Q: What is the target, and what do we start from?

A: It is a bacterial transcription regulator related to the Cro/CI family, possibly just one domain of it. The binder is an antibody Fv. All structures and binding outcomes here are computational estimates, and none has been measured.

Q: These are the sequences.

Target: MPVDEPHRVLCHLDDLLERRGMTLAALADAVGVTVVNLSVLKNNRAKAVRFSTLTAICEALDCAVGELFTIAPE

Starting design: VH: EVKLQESGGGLVQPGGSLKLSCATSGFTLSSYFMYWVRQTPEKRLEWVAYITGLLGLKYYPDTVKGRFTISRDNAKNTLYLQMSRLKSEDTAMYYCARKDQLTRKLYWGQGTTVTVSS VL: DIVLTQSPSSLSASLGDTITITCHASQNVYDYLSWYQQKPGNIPKLLIYKASNLNTGVPSRFSGSGSGTGFTLTISSLQPEDIATYYCQQSDGGPLTFGGGTKLEIK

Folding the sequences together gives this model.
């Protein structure tokens, strides 16, 4: 299996959860995914995210995709 | 053209119930965050419910939680607000509104008046 | 909830004046702030969205500025039709909150 290509995508889920007063568990329930799956994303360990999951997360947090993810500077 | 028209307001006694409707056209109802916003006689504007687009998640402020229910019928292009156990402080003009995700603009309906009085 | 504090609550000015109304947010709302005009008997009319974008059909004498927690609506060359109450409103997140309003009167 090829290793994942390096990337500079940063996930800001922690900041958004704090801004919305929402727990990771509450988000997982709203989106219909496990807390473990969200924790992987939150901790920048995700290899990919389905666009359907991305849509659901952004809808539950009422945020743009660009608020959830940014590109880290080199 | 985006159109929103509320109906179902009226005079009701404390403890009573009303169901407001918002007929929509010119957009796909399930694609947008939809709100009920009220304006009190003191002219304060406050949200009382919203439903998210695709997921249909429903949210309420503590002042109405457990008493108000937002819902929608996408086939009929209609948003609803079921209000129960009404109090005098629920007296207001009730608007439905659509929020655009990118611009964050609100598109307002014309409003329907709810008066809660003995 | 995010609290918006508008200043002043009322304002009296002369035709042709330039006036400013401020809105302070209790936390960072980025540029997700809108300004509305409401005349008696009418629904709120959107003037400015995303802090500084003039809504279609709104005269250019209206402008908005700010980001984060501090925002300003400026109305230059006041006209008689500008008599109204003005509200700020934030949309950083699902819950919408509104300022308490600023009632503008023309002397």
């Amino acid at each position: 299996m090829p290793v994942d290509e390096p990337h500079r995508v940063l996930c800001h889920l922690d900041d958004l959860l704090e801004r919305r007063g929402m727990t990771l568990a509450a988000l997982a329930d709203a989106v219909g995914v496990t807390v473990v799956n969200l924790s992987v994303l939150k901790n920048n360990r995700a290899k990919a995210v389905r666009f359907s999951t991305l849509t659901a997360i952004c809808e539950a947090l009422d945020c743009a995709v660009g608020e959830l993810f940014t590109i880290a500077p080199e | 053209e985006v159109k929103l028209q509320e109906s179902g307001g009226g005079l009701v006694q404390p403890g009573g119930s009303l169901k407001l409707s918002c007929a929509t056209s010119g957009f796909t109802l399930s694609s947008y965050f939809m709100y009920w916003v009220r304006q009190t006689p003191e002219k304060r504007l406050e949200w009382v419910a919203y439903i998210t687009g695709l997921l249909g998640l429903k949210y309420y402020p503590d002042t109405v939680k457990g008493r108000f229910t937002i819902s929608r019928d996408n086939a009929k292009n209609t948003l609803y607000l079921q209000m129960s156990r009404l109090k005098s402080e629920d007296t207001a003009m009730y608007y439905c509104a659509r929020k655009d995700q990118l611009t964050r603009k609100l598109y307002w309906g014309q409003g329907t008046t709810v008066t809660v009085s003995s | 909830d995010i609290v918006l504090t508008q200043s002043p609550s009322s304002l009296s000015a002369s035709l042709g004046d330039t006036i400013t109304i401020t809105c302070h947010a209790s936390q960072n709302v980025y540029d997700y702030l809108s300004w509305y005009q409401q005349k008696p008997g009418n629904i709120p009319k959107l003037l400015i969205y995303k802090a500084s974008n003039l809504n279609t059909g709104v005269p250019s004498r209206f402008s908005g500025s700010g980001s984060g927690t501090g925002f300003t609506l400026t109305i230059s060359s006041l006209q008689p039709e500008d008599i109204a109450t003005y509200y700020c409103q934030q949309s950083d997140g699902g819950p919408l909150t509104f300022g308490g309003g600023t009632k503008l009167e023309i002397k």

Where is the site?

A: It is mostly helical, with basic Arg19 and Arg20, acidic Glu59 and Glu67, and small Ala30, Ala56 and Ala60. A loop adds Asp62 and Cys63. Numbering is sequential along each chain. Binder residues are always marked heavy-chain or light-chain, and all others are the target's.

Q: What does heavy-chain p.Phe33Lys/p.Gly53Tyr do?

A: It brings a large predicted loss. Heavy-chain Phe33 in CDR-H1 rests against Glu59 and Asp62, and heavy-chain Gly53 in CDR-H2 grazes Glu59. The mutant cannot be placed reliably, so losing the ring or crowding the loop are only possible causes.

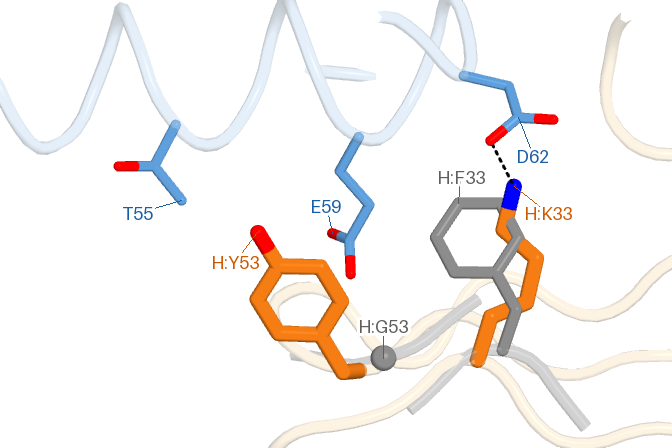
Heavy-chain p.Phe33Lys/p.Gly53Tyr near target Glu59 and Asp62, with old side chains gray, new ones orange and target residues blue. Only one of the repeated predictions is pictured each time, with dashes for its possible hydrogen bonds; the text follows the consensus of the predictions, so the two can differ.

Q: And light-chain p.Asp92Lys/p.Gly93Tyr, in CDR-L3?

A: Predicted affinity falls sharply. Light-chain Asp92 forms salt bridges with Arg19 and Arg20, while light-chain Gly93 skims Arg20 and Asp62. No dependable complex emerges. Lysine facing arginines plausibly repels them, though the bulky tyrosine may also hurt.

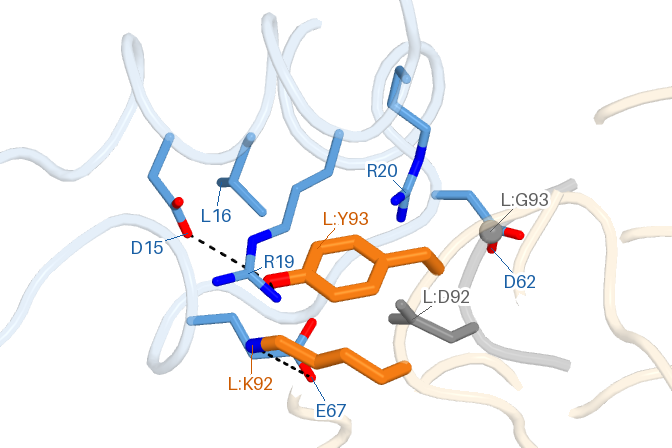
Light-chain p.Asp92Lys/p.Gly93Tyr with target Arg19, Arg20, Asp62 and Glu67.

Q: How does heavy-chain p.Phe33Tyr/p.Leu54Thr/p.Leu55Phe fare?

A: It is predicted to bind worse. The tyrosine adds a hydrogen bond to the Glu59 backbone, and the threonine adds one to Glu59. The phenylalanine keeps the leucine's contacts with Ala56 and Glu59 and reaches Thr55, but heavy-chain Leu57 loses Ala30. The larger ring may disturb the fit over the alanines. The starting sequence remains the working design.

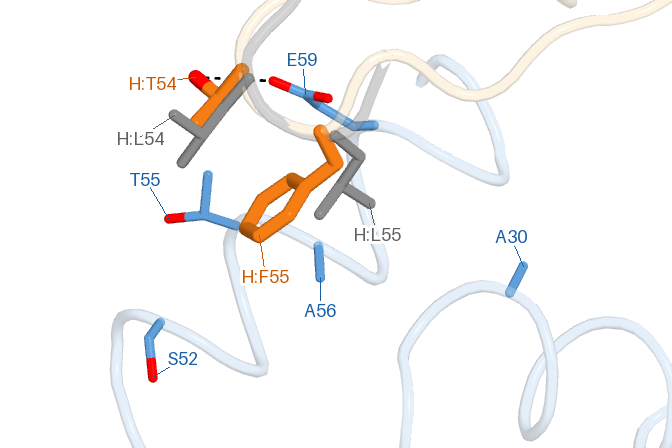
Heavy-chain p.Leu54Thr/p.Leu55Phe with target Ala30, Thr55, Ala56 and Glu59.

Q: What about heavy-chain p.Ser31Asp/p.Leu54Lys?

A: This is a predicted gain and becomes the working design. Heavy-chain position 31 makes no lasting contact either way, and heavy-chain Lys54 keeps the leucine's backbone hydrogen bond to Glu59. The contacts do not explain the gain, although a positive charge may suit these acidic surroundings.

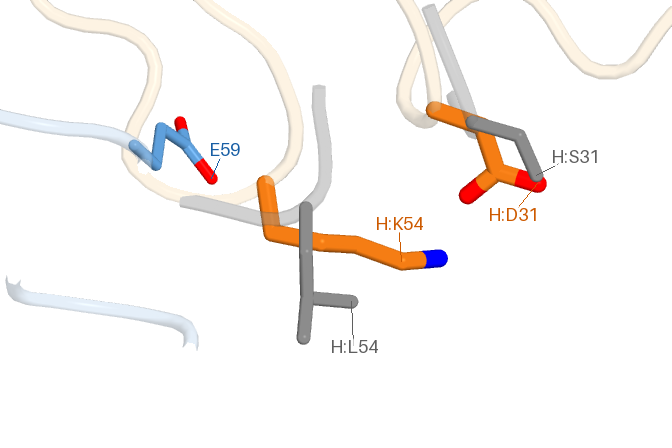
Heavy-chain p.Ser31Asp/p.Leu54Lys with target Glu59.

Q: What follows from heavy-chain p.Phe33Tyr/p.Lys99Tyr with light-chain p.Tyr32Leu?

A: The mutant is expected to be a much weaker binder. In the working design, heavy-chain Lys99 in CDR-H3 pairs with Asp62, and light-chain Tyr32 in CDR-L1 lies against Glu67 and hydrogen-bonds to it. The mutant's placement is uncertain, but removing the charge and the hydroxyl that serve these acids is a likely cause.

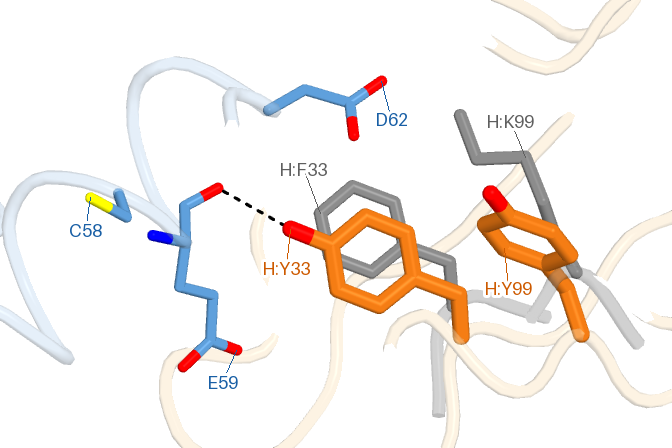
Heavy-chain p.Phe33Tyr/p.Lys99Tyr with target Cys58, Glu59 and Asp62.

Q: And heavy-chain p.Gln101Met alone?

A: Predicted affinity is essentially unchanged, so it is not kept. This CDR-H3 glutamine hydrogen-bonds to the Cys63 backbone, whereas methionine leans on Asp62. The exchange appears roughly even.

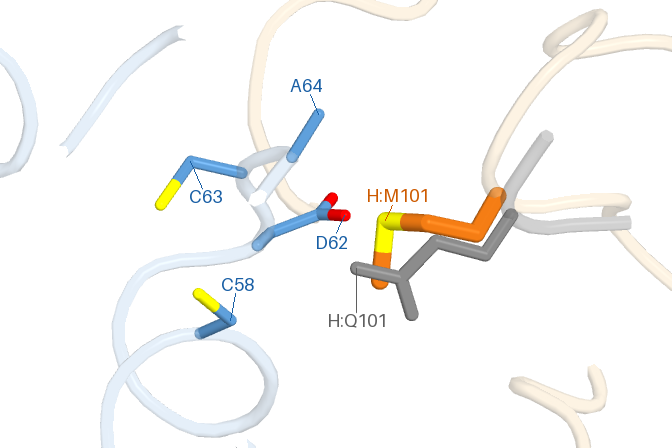
Heavy-chain p.Gln101Met with target Asp62 and Cys63.

Q: What does heavy-chain p.Gly53Met do?

A: It outperforms the working design in silico and takes its place. The backbone hydrogen bond to Glu59 persists, and the new side chain settles against that glutamate, although heavy-chain Leu55 loses touch with Ala60. Flexible methionine probably covers surface that glycine leaves bare.

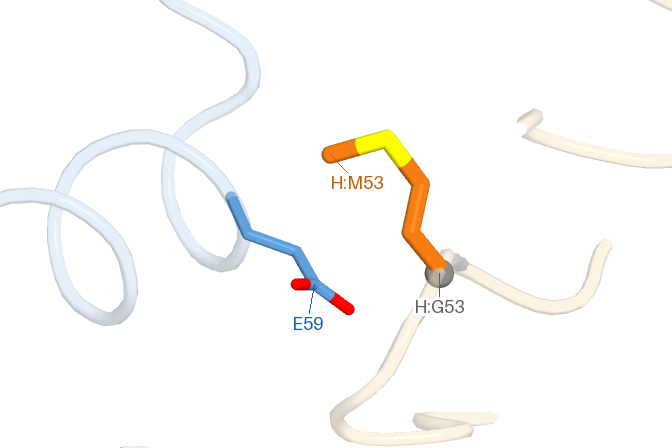
Heavy-chain p.Gly53Met with target Glu59.

Q: What about heavy-chain p.Phe33Tyr/p.Tyr50Arg with light-chain p.Ser91Asp?

A: No real change is predicted, and the working design stays. Heavy-chain Tyr33 again bonds to the Glu59 backbone. The other replaced residues have no stable contact beforehand; now heavy-chain Arg50 brushes Asp62, and light-chain Asp91 brings a like charge near it. Elsewhere, light-chain Tyr30 loses its hydrogen bond to Arg19, light-chain Asp92 gains a backbone bond to Arg20, and heavy-chain Tyr59 meets Met22. These effects may cancel.

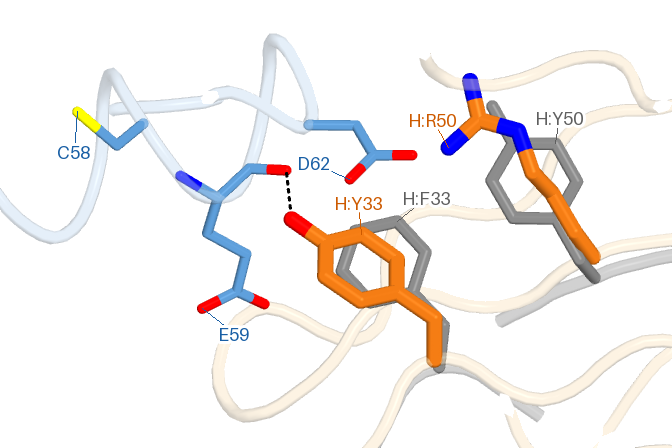
Heavy-chain p.Phe33Tyr/p.Tyr50Arg with target Cys58, Glu59 and Asp62.

Q: And heavy-chain p.Phe33Tyr/p.Tyr50Arg/p.Tyr59Glu?

A: Predicted affinity rises, and all three replacements enter the working design. Heavy-chain Tyr33 keeps the ring contacts and adds its bond to the target's Glu59 backbone. Neither heavy-chain Arg50 nor heavy-chain Glu59 holds a steady contact. A faint touch on Met22 disappears, as does the backbone bond from light-chain Gly94 to Asp62. The hydroxyl may help, but it also appears in mutants without a predicted gain, so credit belongs to the combination.

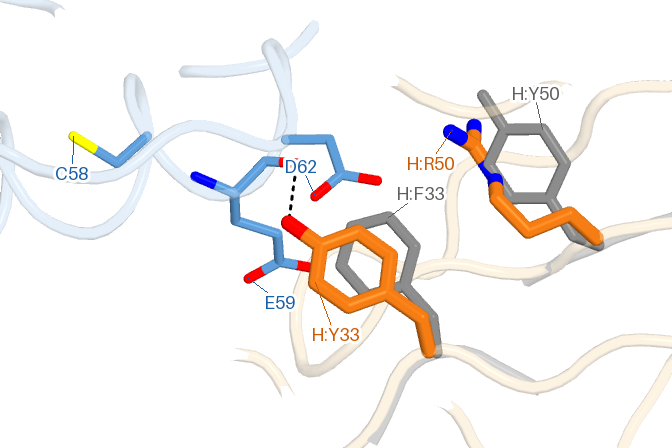
Heavy-chain p.Phe33Tyr/p.Tyr50Arg with target Cys58, Glu59 and Asp62.

Q: How does heavy-chain p.Leu29Ile with light-chain p.Ser91Asp compare?

A: It performs about equally in silico and is not adopted. Heavy-chain position 29 stays out of contact, and light-chain Asp91 again approaches Asp62. Heavy-chain Arg50 gains a salt bridge to Asp62, while light-chain Asp92 loses its bridge to Arg20. Backbone bonds from light-chain Asp92 and light-chain Gly93 to Arg20 may compensate.

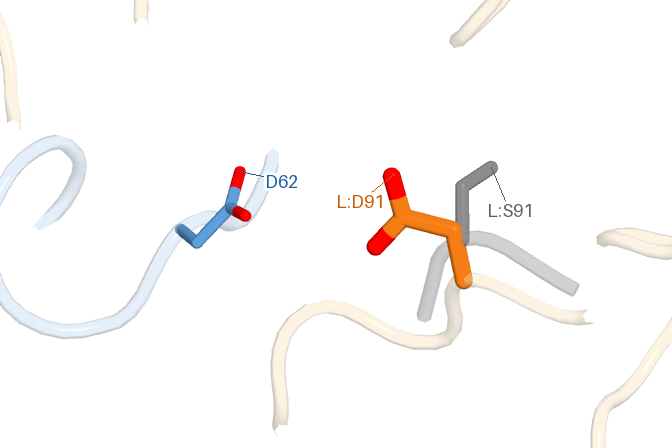
Light-chain p.Ser91Asp with target Asp62.

Q: What about heavy-chain p.Leu57Ile/p.Arg104Met with light-chain p.Gly93Ser?

A: It is predicted to bind far worse. Heavy-chain Leu57 covers Ala30 and Ala60, and heavy-chain Arg104 holds Asp62 through a salt bridge and a hydrogen bond to its backbone. Methionine cannot reproduce that grip, making it the chief suspect, but the mutant has no trustworthy structure and the other replacements could contribute.

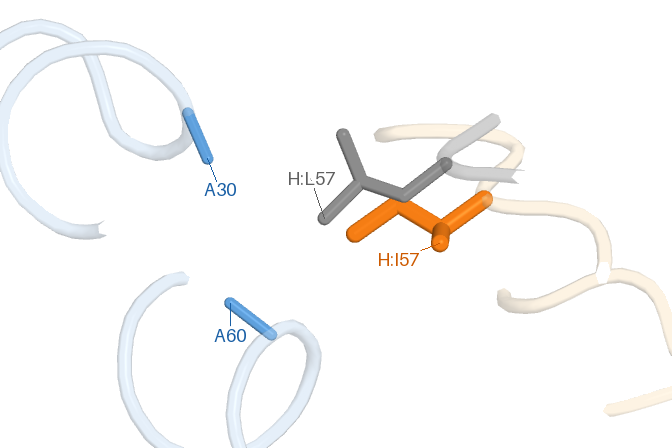
Heavy-chain p.Leu57Ile with target Ala30 and Ala60.

Q: And light-chain p.Leu33Phe?

A: The prediction stays level, and the leucine remains. Neither side chain at this CDR-L1 position engages the target consistently.

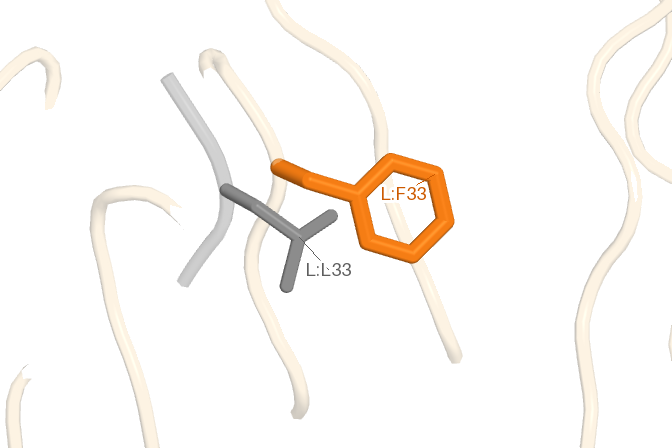
Light-chain p.Leu33Phe, with no target residue near enough to draw.

Q: What happens with heavy-chain p.Tyr33Phe/p.Gly56Arg and light-chain p.Asp92Ala?

A: The result is a predicted loss. Phenylalanine gives up the bond to the Glu59 backbone, and heavy-chain Arg56, like the glycine, only grazes Glu59. Light-chain Ala92 touches Arg19 and bonds to it through the backbone, but cannot form the aspartate's salt bridges. New bridges from heavy-chain Glu59 to Arg20 and heavy-chain Arg50 to Asp62 apparently fall short, perhaps because heavy-chain Arg50 also nears Arg20.

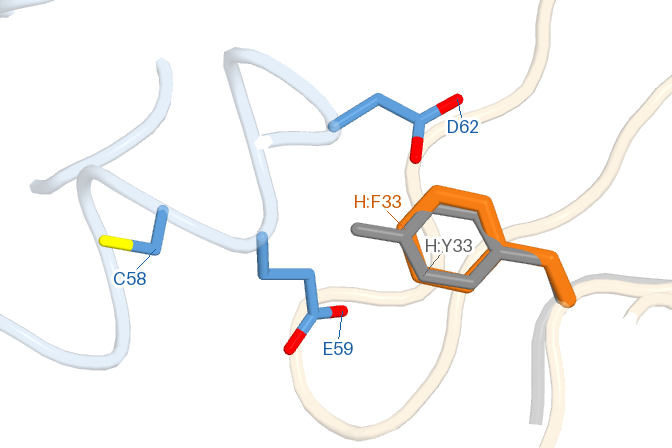
Heavy-chain p.Tyr33Phe with target Cys58, Glu59 and Asp62.

Q: And light-chain p.Gly93Leu?

A: It underperforms in silico. Where glycine hardly meets the target, leucine presses against Arg19 and Arg20, and light-chain Asp92 loses its bridge to Arg20. Heavy-chain Glu59 pairs with Arg20 instead, while heavy-chain Arg50 bridges to Asp62 but nears Arg20's like charge. The added bulk seems to upset the charge pairing.

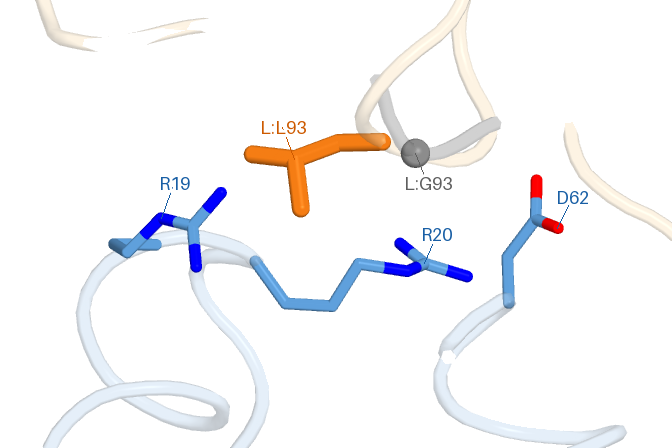
Light-chain p.Gly93Leu with target Arg19, Arg20 and Asp62.

Q: What does heavy-chain p.Leu55Asn with light-chain p.Tyr32His do?

A: Predicted affinity drops steeply. Heavy-chain Leu55 lies against Ala56 and Glu59, and light-chain Tyr32 bonds to Glu67. The mutant finds no convincing position. Polar asparagine may suit the alanine surface poorly, and the shorter histidine may miss Glu67.

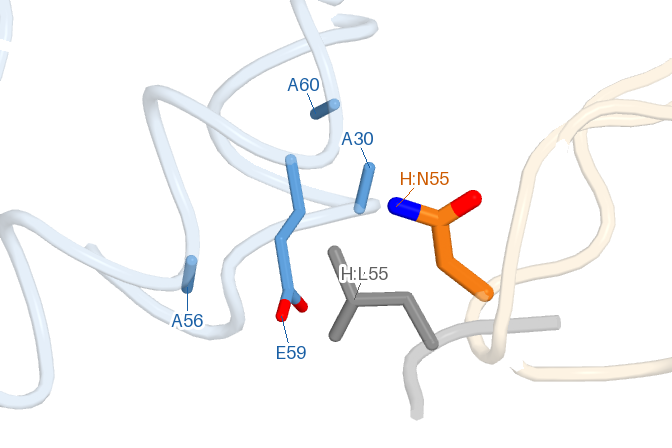
Heavy-chain p.Leu55Asn with target Ala30, Ala56, Glu59 and Ala60.

Q: Which design is best overall?

A: The one carrying heavy-chain p.Ser31Asp/p.Phe33Tyr/p.Tyr50Arg/p.Gly53Met/p.Leu54Lys/p.Tyr59Glu, with the light chain unchanged. It is predicted to bind far better than the start, though confidence in its interface is only moderate.

Final design: VH: EVKLQESGGGLVQPGGSLKLSCATSGFTLSDYYMYWVRQTPEKRLEWVARITMKLGLKEYPDTVKGRFTISRDNAKNTLYLQMSRLKSEDTAMYYCARKDQLTRKLYWGQGTTVTVSS VL: DIVLTQSPSSLSASLGDTITITCHASQNVYDYLSWYQQKPGNIPKLLIYKASNLNTGVPSRFSGSGSGTGFTLTISSLQPEDIATYYCQQSDGGPLTFGGGTKLEIK

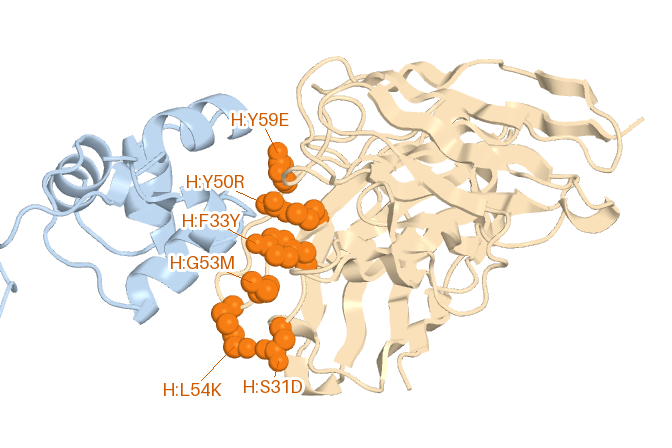
The whole final complex, with the target pale blue, the binder pale orange and side chains differing from the start as orange spheres.

Q: What does this target want from a binder?

A: The predictions favor surrounding target Glu59 with an aromatic ring at heavy-chain 33, hydrogen bonds from heavy-chain 52 to 55, and methionine at heavy-chain 53, the only replacement with a predicted gain on its own. Leucines at heavy-chain 55 and 57 cover the alanines. Heavy-chain Lys99 and heavy-chain Arg104 supply positive charge for Asp62, light-chain Asp92 supplies negative charge for Arg19 and Arg20, and light-chain Tyr30 and light-chain Tyr32 offer hydroxyls to Arg19 and Glu67.

The predictions disfavor bulk at light-chain 93. They also argue against removing those charges or replacing the leucines or light-chain Tyr32, although that evidence comes from combined replacements.